# Single and paired edits to a minibinder against antibiotic biosynthesis monooxygenase

The target is antibiotic biosynthesis monooxygenase.

Target sequence: MVLEVALIDVTPGHEDDFAAAYAQARPILAGSEGCRSVRMTRGVESPTRFVLLVEWDSVEAHDVNFRQTERFGRWRGLIGPHFAGPPLVEHFVDVPA

Starting binder sequence: SLEDKRRILLKVIAALAKDATETFKAYQKSGEKQDLKFFQGDAQAYRERLKMFAILNAKIAAQ

Predicted complex (target, then binder):
């Protein structure tokens, strides 16, 4: 299991439109094979900043089952108009404690 | 296997390179900032997968 972390800066004034677009786009992402959970969060200190958190079986699942399919095009077409800049996307694994 | 994961990752990297080329061409035609952002996103994904590929190659070499 890996956690995708996508930092998304939204054009100021687009926050509500972005959230509405995300609500429509979420099923496209969540329906992808190997997607375990999807959570969109909004910044408290910086309300135009959002962090998307997605649990995947692996980075391969994210790439093969979503990013490299028509699902990604539909996803990006819905939410992309509200980006202030390109999202910063990386994947993380748990640090055991 | 690590070799199977390397084979798949290489296909992913090739696809990302192609995607970045297509989004850059779209930007060249349109001049739209949205298309530039899509190119930058594809290029970033390509670079991150290259980092993964280097790590995977090191693991395979250590077998």
């Amino acid at each position: 299991m890996v956690l995708e972390v996508a930092l998304i800066d939204v054009t100021p004034g687009h926050e509500d439109d972005f959230a509405a677009a995300y609500a429509q786009a979420r099923p496209i992402l969540a329906g992808s094979e190997g997607c375990r959970s999807v959570r969109m969060t909004r910044g408290v200190e910086s309300p135009t900043r959002f962090v998307l958190l997605v649990e995947w079986d692996s980075v391969e699942a994210h790439d093969v089952n979503f990013r490299q399919t028509e699902r990604f095009g539909r996803w990006r077409g819905l939410i992309g108009p509200h980006f202030a800049g390109p999202p910063l996307v990386e994947h993380f694994v748990d640090v055991p404690a | 296997s690590l070799e199977d994961k390397r084979r798949i990752l290489l296909k992913v990297i090739a696809a990302l390179a192609k995607d970045a080329t297509e989004t850059f061409k779209a930007y060249q035609k349109s001049g739209e900032k949205q298309d530039l952002k899509f190119f930058q996103g594809d290029a970033q994904a390509y670079r991150e997968r290259l980092k993964m590929f280097a790590i995977l190659n090191a693991k395979i070499a250590a077998q």

All structures and binding outcomes here come from prediction, not measurement.

## Candidate 1: G41W

G41W is predicted to stabilize the complex relative to the starting design. Gly41, in the binder's second helix, offers only a backbone hydrogen bond to target Arg67. Tryptophan gives that up and lies against target Phe72, Arg76, Phe83 and Pro87, while binder Gln44 gains contact with target Leu88. The benefit probably comes from placing a side chain where glycine leaves space unfilled. G41W enters the baseline.

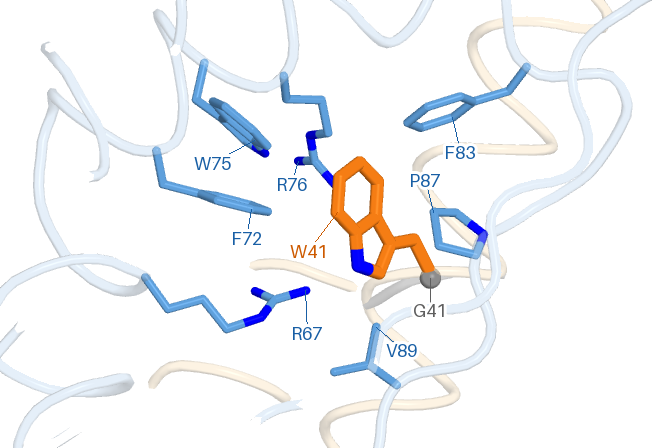
G41W, with the old side chain in gray, the new one in orange, and target residues including Phe72, Arg76, Phe83 and Pro87 in blue. Dashes in these pictures mark polar contacts in a single prediction; only those that persist from model to model count as bonds in the text.

## Candidate 2: K37F

With K37F, predicted binding is stronger. Lys37, in helix 2 of the binder, runs along the target loop from Phe83 to Gly85 and hydrogen-bonds to the Phe83 backbone. Phenylalanine forfeits that bond but extends the contact to target Pro86, suggesting that a flat ring suits this largely nonpolar loop. Although binder Val12 loses its contacts with target Gln68, K37F joins G41W in the baseline.

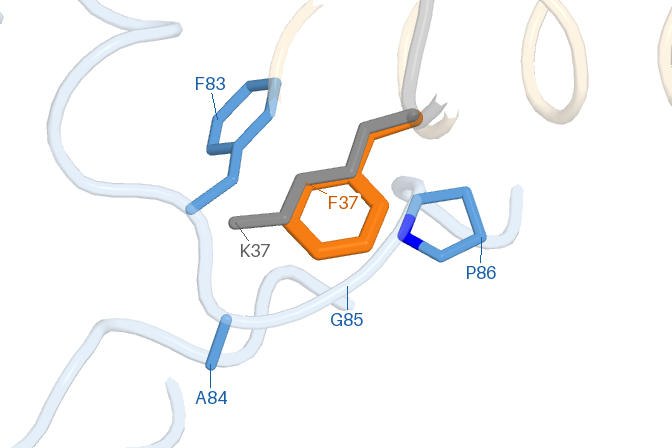
K37F beside target Phe83, Ala84, Gly85 and Pro86.

## Candidate 3: A45Q

A45Q leaves computed binding essentially unchanged. Ala45, in binder helix 2, only grazes target Arg67, whereas glutamine rests against it and hydrogen-bonds to the backbone of target Val89. Binder Asp19 also gains a salt bridge to Arg67. The added contacts bring no evident benefit, and the edit is not kept.

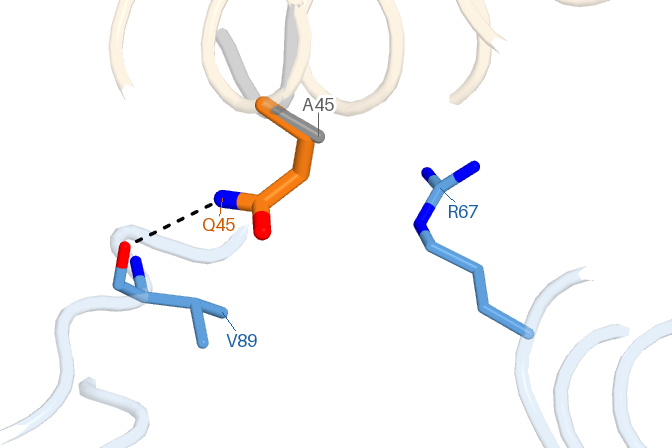
A45Q with target Arg67 and Val89.

## Candidate 4: D42Q

D42Q scores far below the baseline. Asp42, in binder helix 2, forms salt bridges with target Arg67 and Arg76, and neutral glutamine hardly engages either. Neighbouring Trp41 also loses target Arg76, while picking up target Val89. The likely cause of the drop is the removal of a negative charge from this positive patch. Asp42 stays.

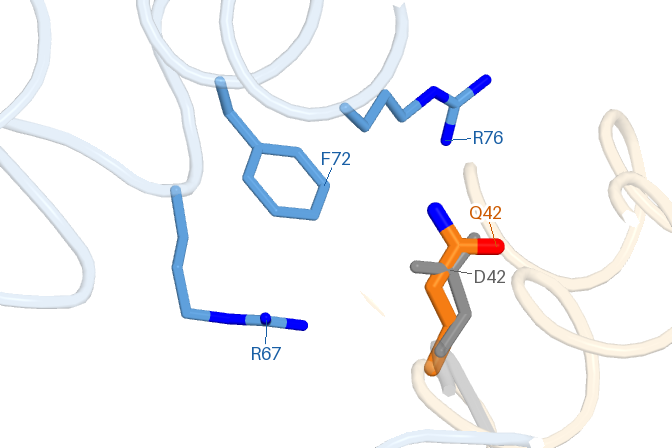
D42Q near target Arg67, Phe72 and Arg76.

## Candidate 5: W41Q

W41Q scores level with the baseline. Glutamine gives up the binder tryptophan's contacts with target Phe72 and Phe83, but still meets Pro87 and hydrogen-bonds to Arg76. A polar interaction appears able to substitute for aromatic packing here. The baseline retains Trp41.

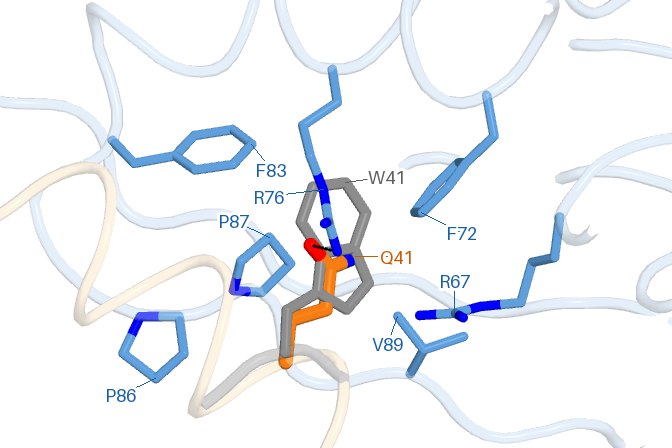
W41Q among target Phe72, Arg76, Phe83 and Pro87.

## Candidate 6: I8K

The modelled interaction hardly changes with I8K. Ile8, in the binder's first helix, leans on target Glu60. Lysine could in principle pair with that carboxylate, but it makes only marginal contact and no salt bridge. Elsewhere, binder Ala15 settles against target Gln68. The edit is set aside.

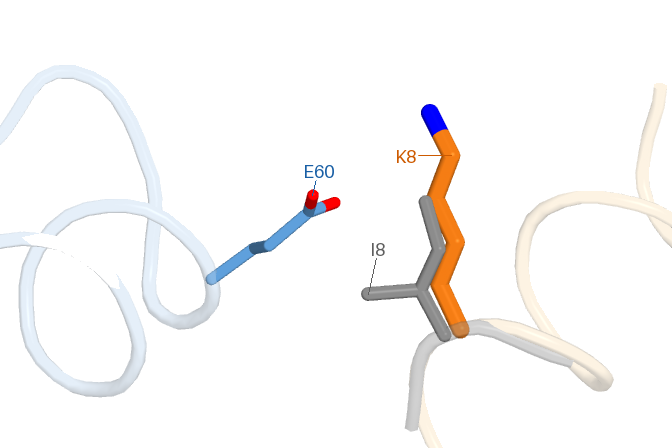
I8K next to target Glu60.

## Candidate 7: I8D

I8D has no appreciable effect on predicted binding. It replaces isoleucine's packing against target Glu60 with a nearby negative charge, and binder Leu16 loses contact with target Arg67. Tolerance of either charge suggests that position 8 contributes little. Ile8 remains.

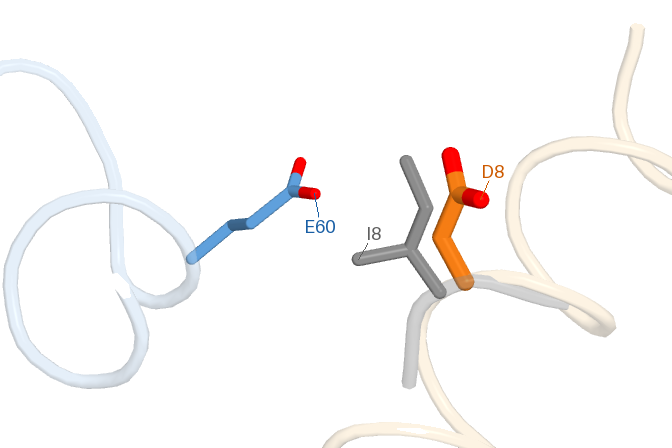
I8D and target Glu60.

## Candidate 8: Q34H + E48K

Computed binding holds steady with Q34H + E48K, both in binder helix 2. Histidine loosens the contact that Gln34 makes with target Gly80. Lysine turns the like-charge approach of Glu48 to target Glu90 into a salt bridge, while binder Leu16 loses target Arg67. The effects may cancel or may each be negligible. Neither edit is carried forward.

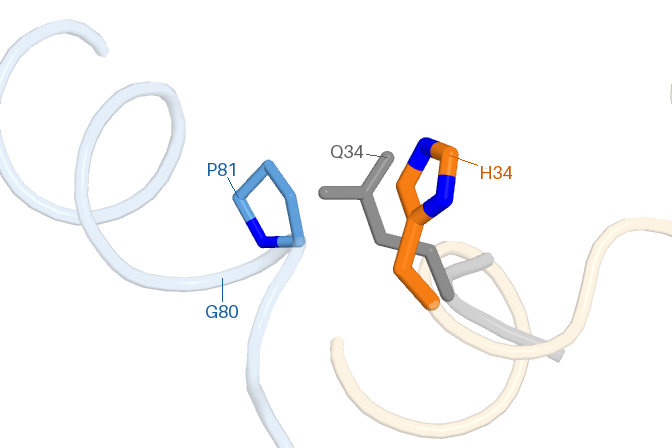
Q34H beside target Gly80 and Pro81.

## Candidate 9: F38I

F38I is predicted neither to stabilize nor to destabilize the complex. Phe38, in binder helix 2, contacts target Arg76, Gly80 and Phe83. The smaller isoleucine lets go of Gly80 but keeps the others, so the aromatic ring seems dispensable. The baseline is unchanged.

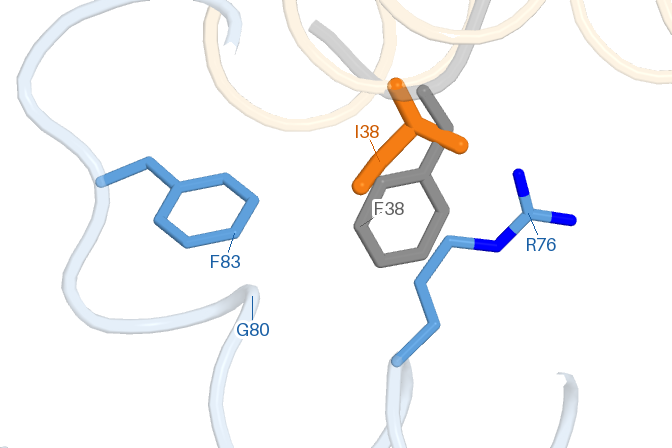
F38I with target Arg76, Gly80 and Phe83.

## Candidate 10: A15E

A15E scores on a par with the baseline. Ala15, in binder helix 1, scarcely reaches target Gln68. The longer glutamate makes fuller contact but forms no hydrogen bond, and this apparently adds little. Ala15 is retained.

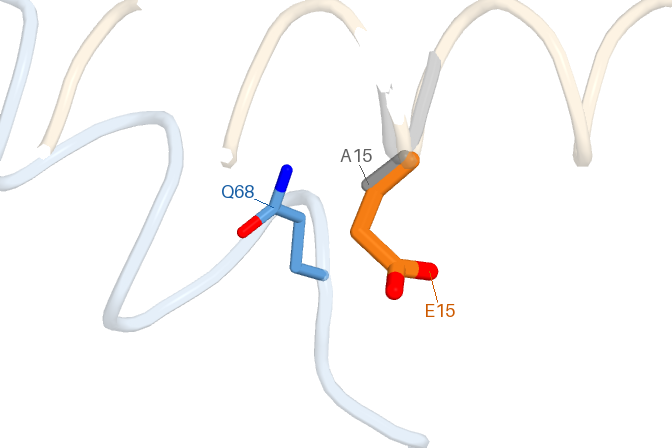
A15E next to target Gln68.

## Candidate 11: R49E

The modelled interaction gets much weaker with R49E. Arg49, in binder helix 2, lies against target Val59 and Asp63 and forms a salt bridge with the latter. Glutamate loses these contacts and puts a negative charge beside Asp63, which plausibly explains much of the decline.

Other contacts shift too: binder Leu16, Phe37 and Phe38 lose target Arg67, Ala84 and Gly80, respectively. A new salt bridge between binder Asp19 and target Arg67 does not compensate, and the edit is dropped.

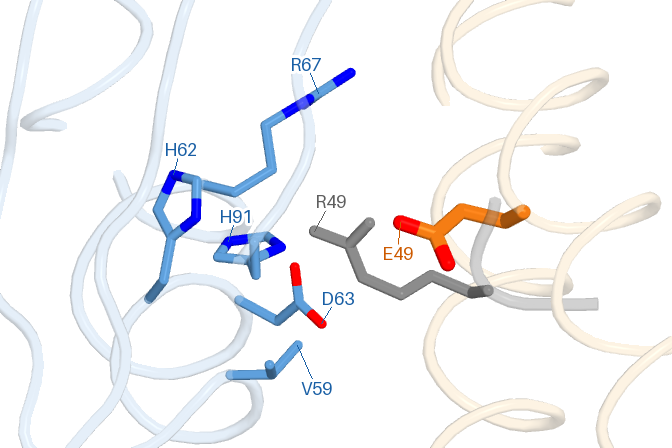
R49E near target Val59, Asp63 and Arg67.

## Candidate 12: F37Y

Predicted binding stays where it is with F37Y. Tyrosine preserves the binder ring's contacts along the target loop from Phe83 to Pro86 and adds a hydrogen bond to the Ala84 backbone. The shared ring seems to matter more than the extra bond. Phe37 stays.

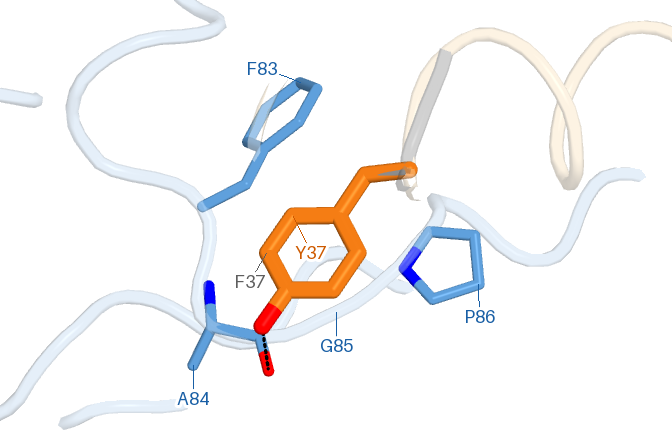
F37Y along target Phe83, Ala84, Gly85 and Pro86.

## Candidate 13: F38D + W41E

F38D + W41E roughly matches the baseline in computed binding. Removing these binder rings costs contacts with target Phe72, Gly80 and Phe83. In exchange, each new carboxylate forms a salt bridge with target Arg76, and Glu41 still meets target Pro87. Charge pairing may offset the lost packing. Neither edit is adopted.

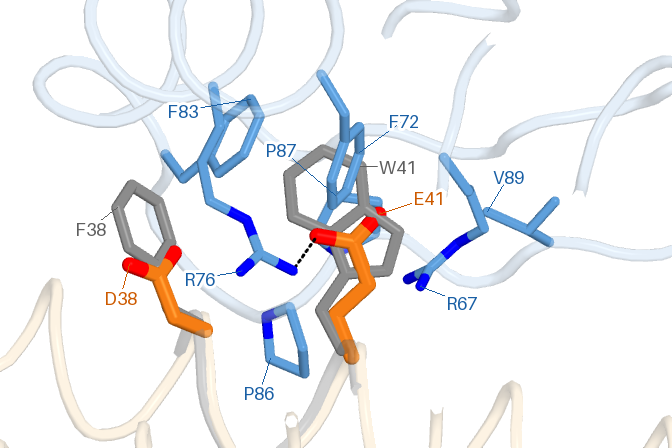
F38D + W41E among target Phe72, Arg76, Phe83 and Pro87.

## Candidate 14: V12A + Q44S

V12A + Q44S makes no clear difference to the modelled interaction. In binder helix 1, alanine maintains Val12's contact with target Asp63. In helix 2, the short serine loses Gln44's contact with target Leu88 and its hydrogen bond to the Val89 backbone, and merely brushes Pro87. Binder Ala15 and Asp19 newly engage target Gln68 and Arg67, respectively. The baseline stands.

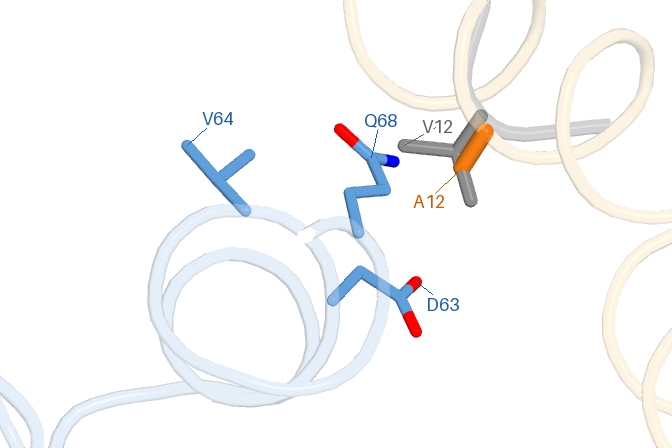
V12A with target Asp63, Val64 and Gln68.

## Candidate 15: Q44S

Q44S alone scores neither above nor below the baseline. Serine again gives up the target strand at Leu88 and Val89, and binder Ala15 again meets target Gln68. With V12A absent, the result suggests that Gln44's strand contacts are expendable. The edit is not kept.

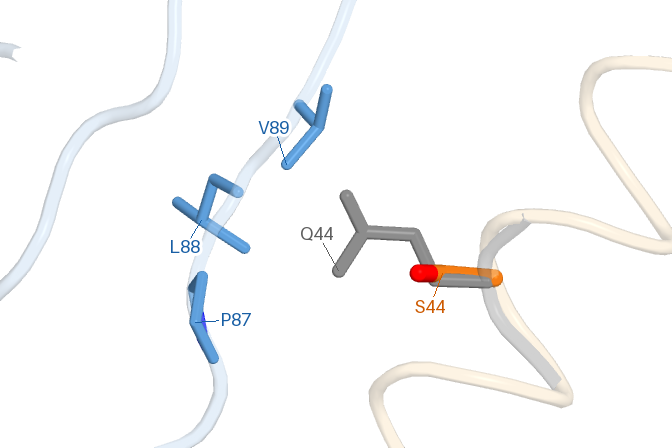
Q44S beside target Pro87, Leu88 and Val89.

## Candidate 16: Q40F

Computed binding is little altered by Q40F. At this position in binder helix 2, glutamine and phenylalanine both rest on target Pro86. The ring finds no further partner, which may be why greater hydrophobicity brings nothing. Gln40 remains.

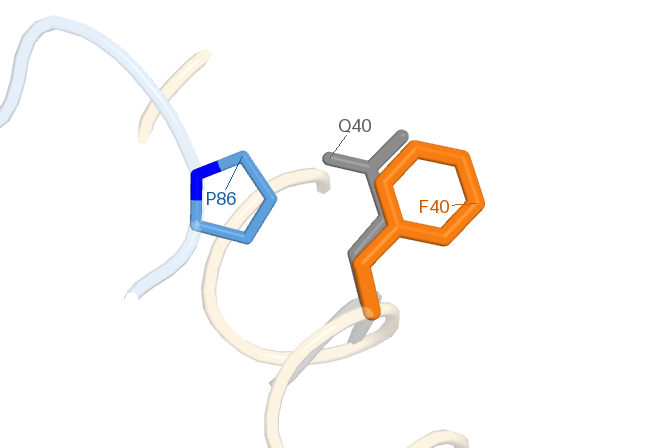
Q40F next to target Pro86.

## Candidate 17: F38D

On its own, F38D gives predicted binding comparable to the baseline's. The binder's aspartate loses phenylalanine's contacts with target Gly80 and Phe83 but stays against Arg76, adding a salt bridge and a hydrogen bond from its own backbone. Every residue tried at position 38 reaches that arginine, apparently to similar effect. Phe38 is retained.

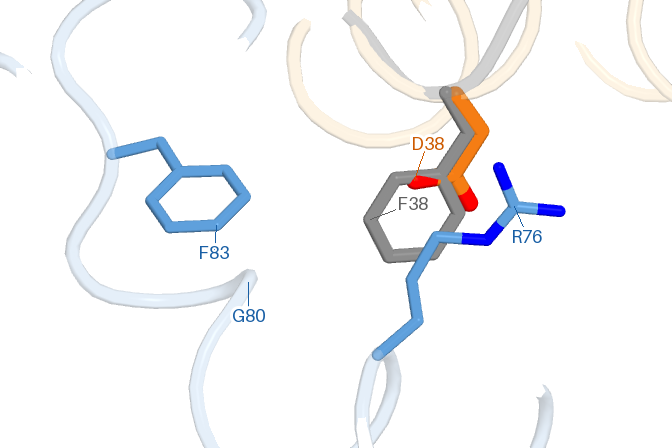
F38D near target Arg76, Gly80 and Phe83.

## Candidate 18: Q34A + Q44S

The modelled interaction is about as strong with Q34A + Q44S as without. Shortening these binder side chains leaves position 34 only skimming target Gly80, while position 44 loses target Leu88 and Val89 and has no consistent partner. Neither glutamine appears essential, but the baseline keeps both.

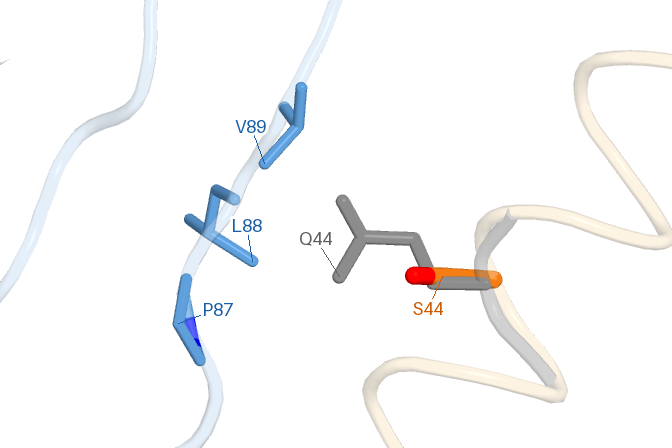
Q44S with target Pro87, Leu88 and Val89.

## Candidate 19: L16Y + E48N

Computed binding goes up with L16Y + E48N. In binder helix 1, Leu16 touches only target Arg67, whereas tyrosine spans Asp63, Arg67 and Gln68 and hydrogen-bonds to Asp63. In helix 2, asparagine removes Glu48's negative charge from beside target Glu90 and hydrogen-bonds to the backbone of target Val89.

Elsewhere, binder Val12 regains target Gln68, binder Arg49 no longer sits close to target Arg67, and binder Asp42 loses its salt bridge to target Arg76. Broader packing and relieved repulsion could both help, but neither edit is tested alone, so the credit cannot be divided. Both enter the baseline.

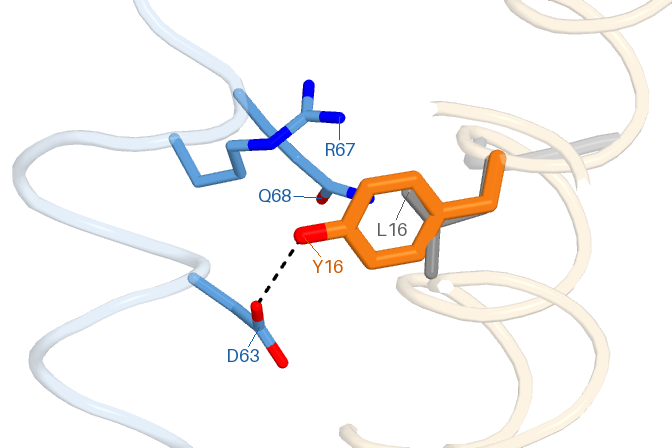
L16Y beside target Asp63, Arg67 and Gln68.

## The best design and what the predictions favor

Candidate 19, carrying L16Y + K37F + G41W + E48N, ranks highest, with predicted binding far stronger than that of the starting design.

Final binder sequence: SLEDKRRILLKVIAAYAKDATETFKAYQKSGEKQDLFFFQWDAQAYRNRLKMFAILNAKIAAQ

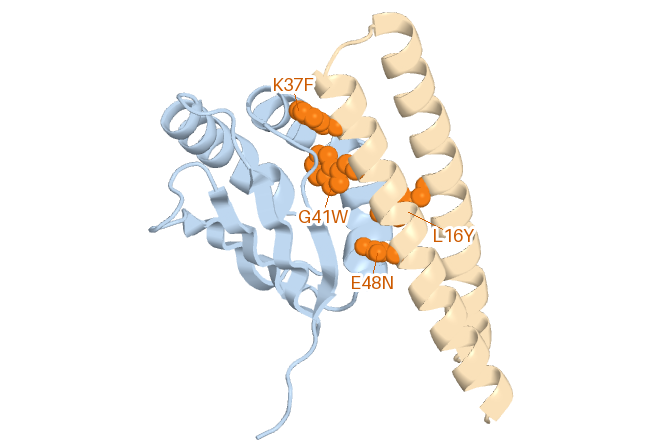
The whole final complex, with the target in pale blue, the binder in pale orange and side chains that differ from the start as orange spheres.

The predictions favor a binder whose second helix complements the target's charges, with an acid at position 42 facing target Arg67 and arginine at 49 facing target Asp63. They also favor an aromatic ring at binder position 37, phenylalanine or tyrosine, along the target loop from Phe83 to Pro86. Position 41 benefits from a side chain that reaches target Arg76 and Pro87, with tryptophan and glutamine serving comparably. Tyrosine at 16 and asparagine at 48 are favored as a pair.

Binder positions 8, 12, 15, 34, 38, 40, 44 and 45 tolerate the edits tried, and an extra hydrogen bond or salt bridge is no guarantee of stronger predicted binding. The predictions argue against leaving glycine at 41 or lysine at 37 and, most strongly, against neutralizing Asp42 or reversing the charge of Arg49.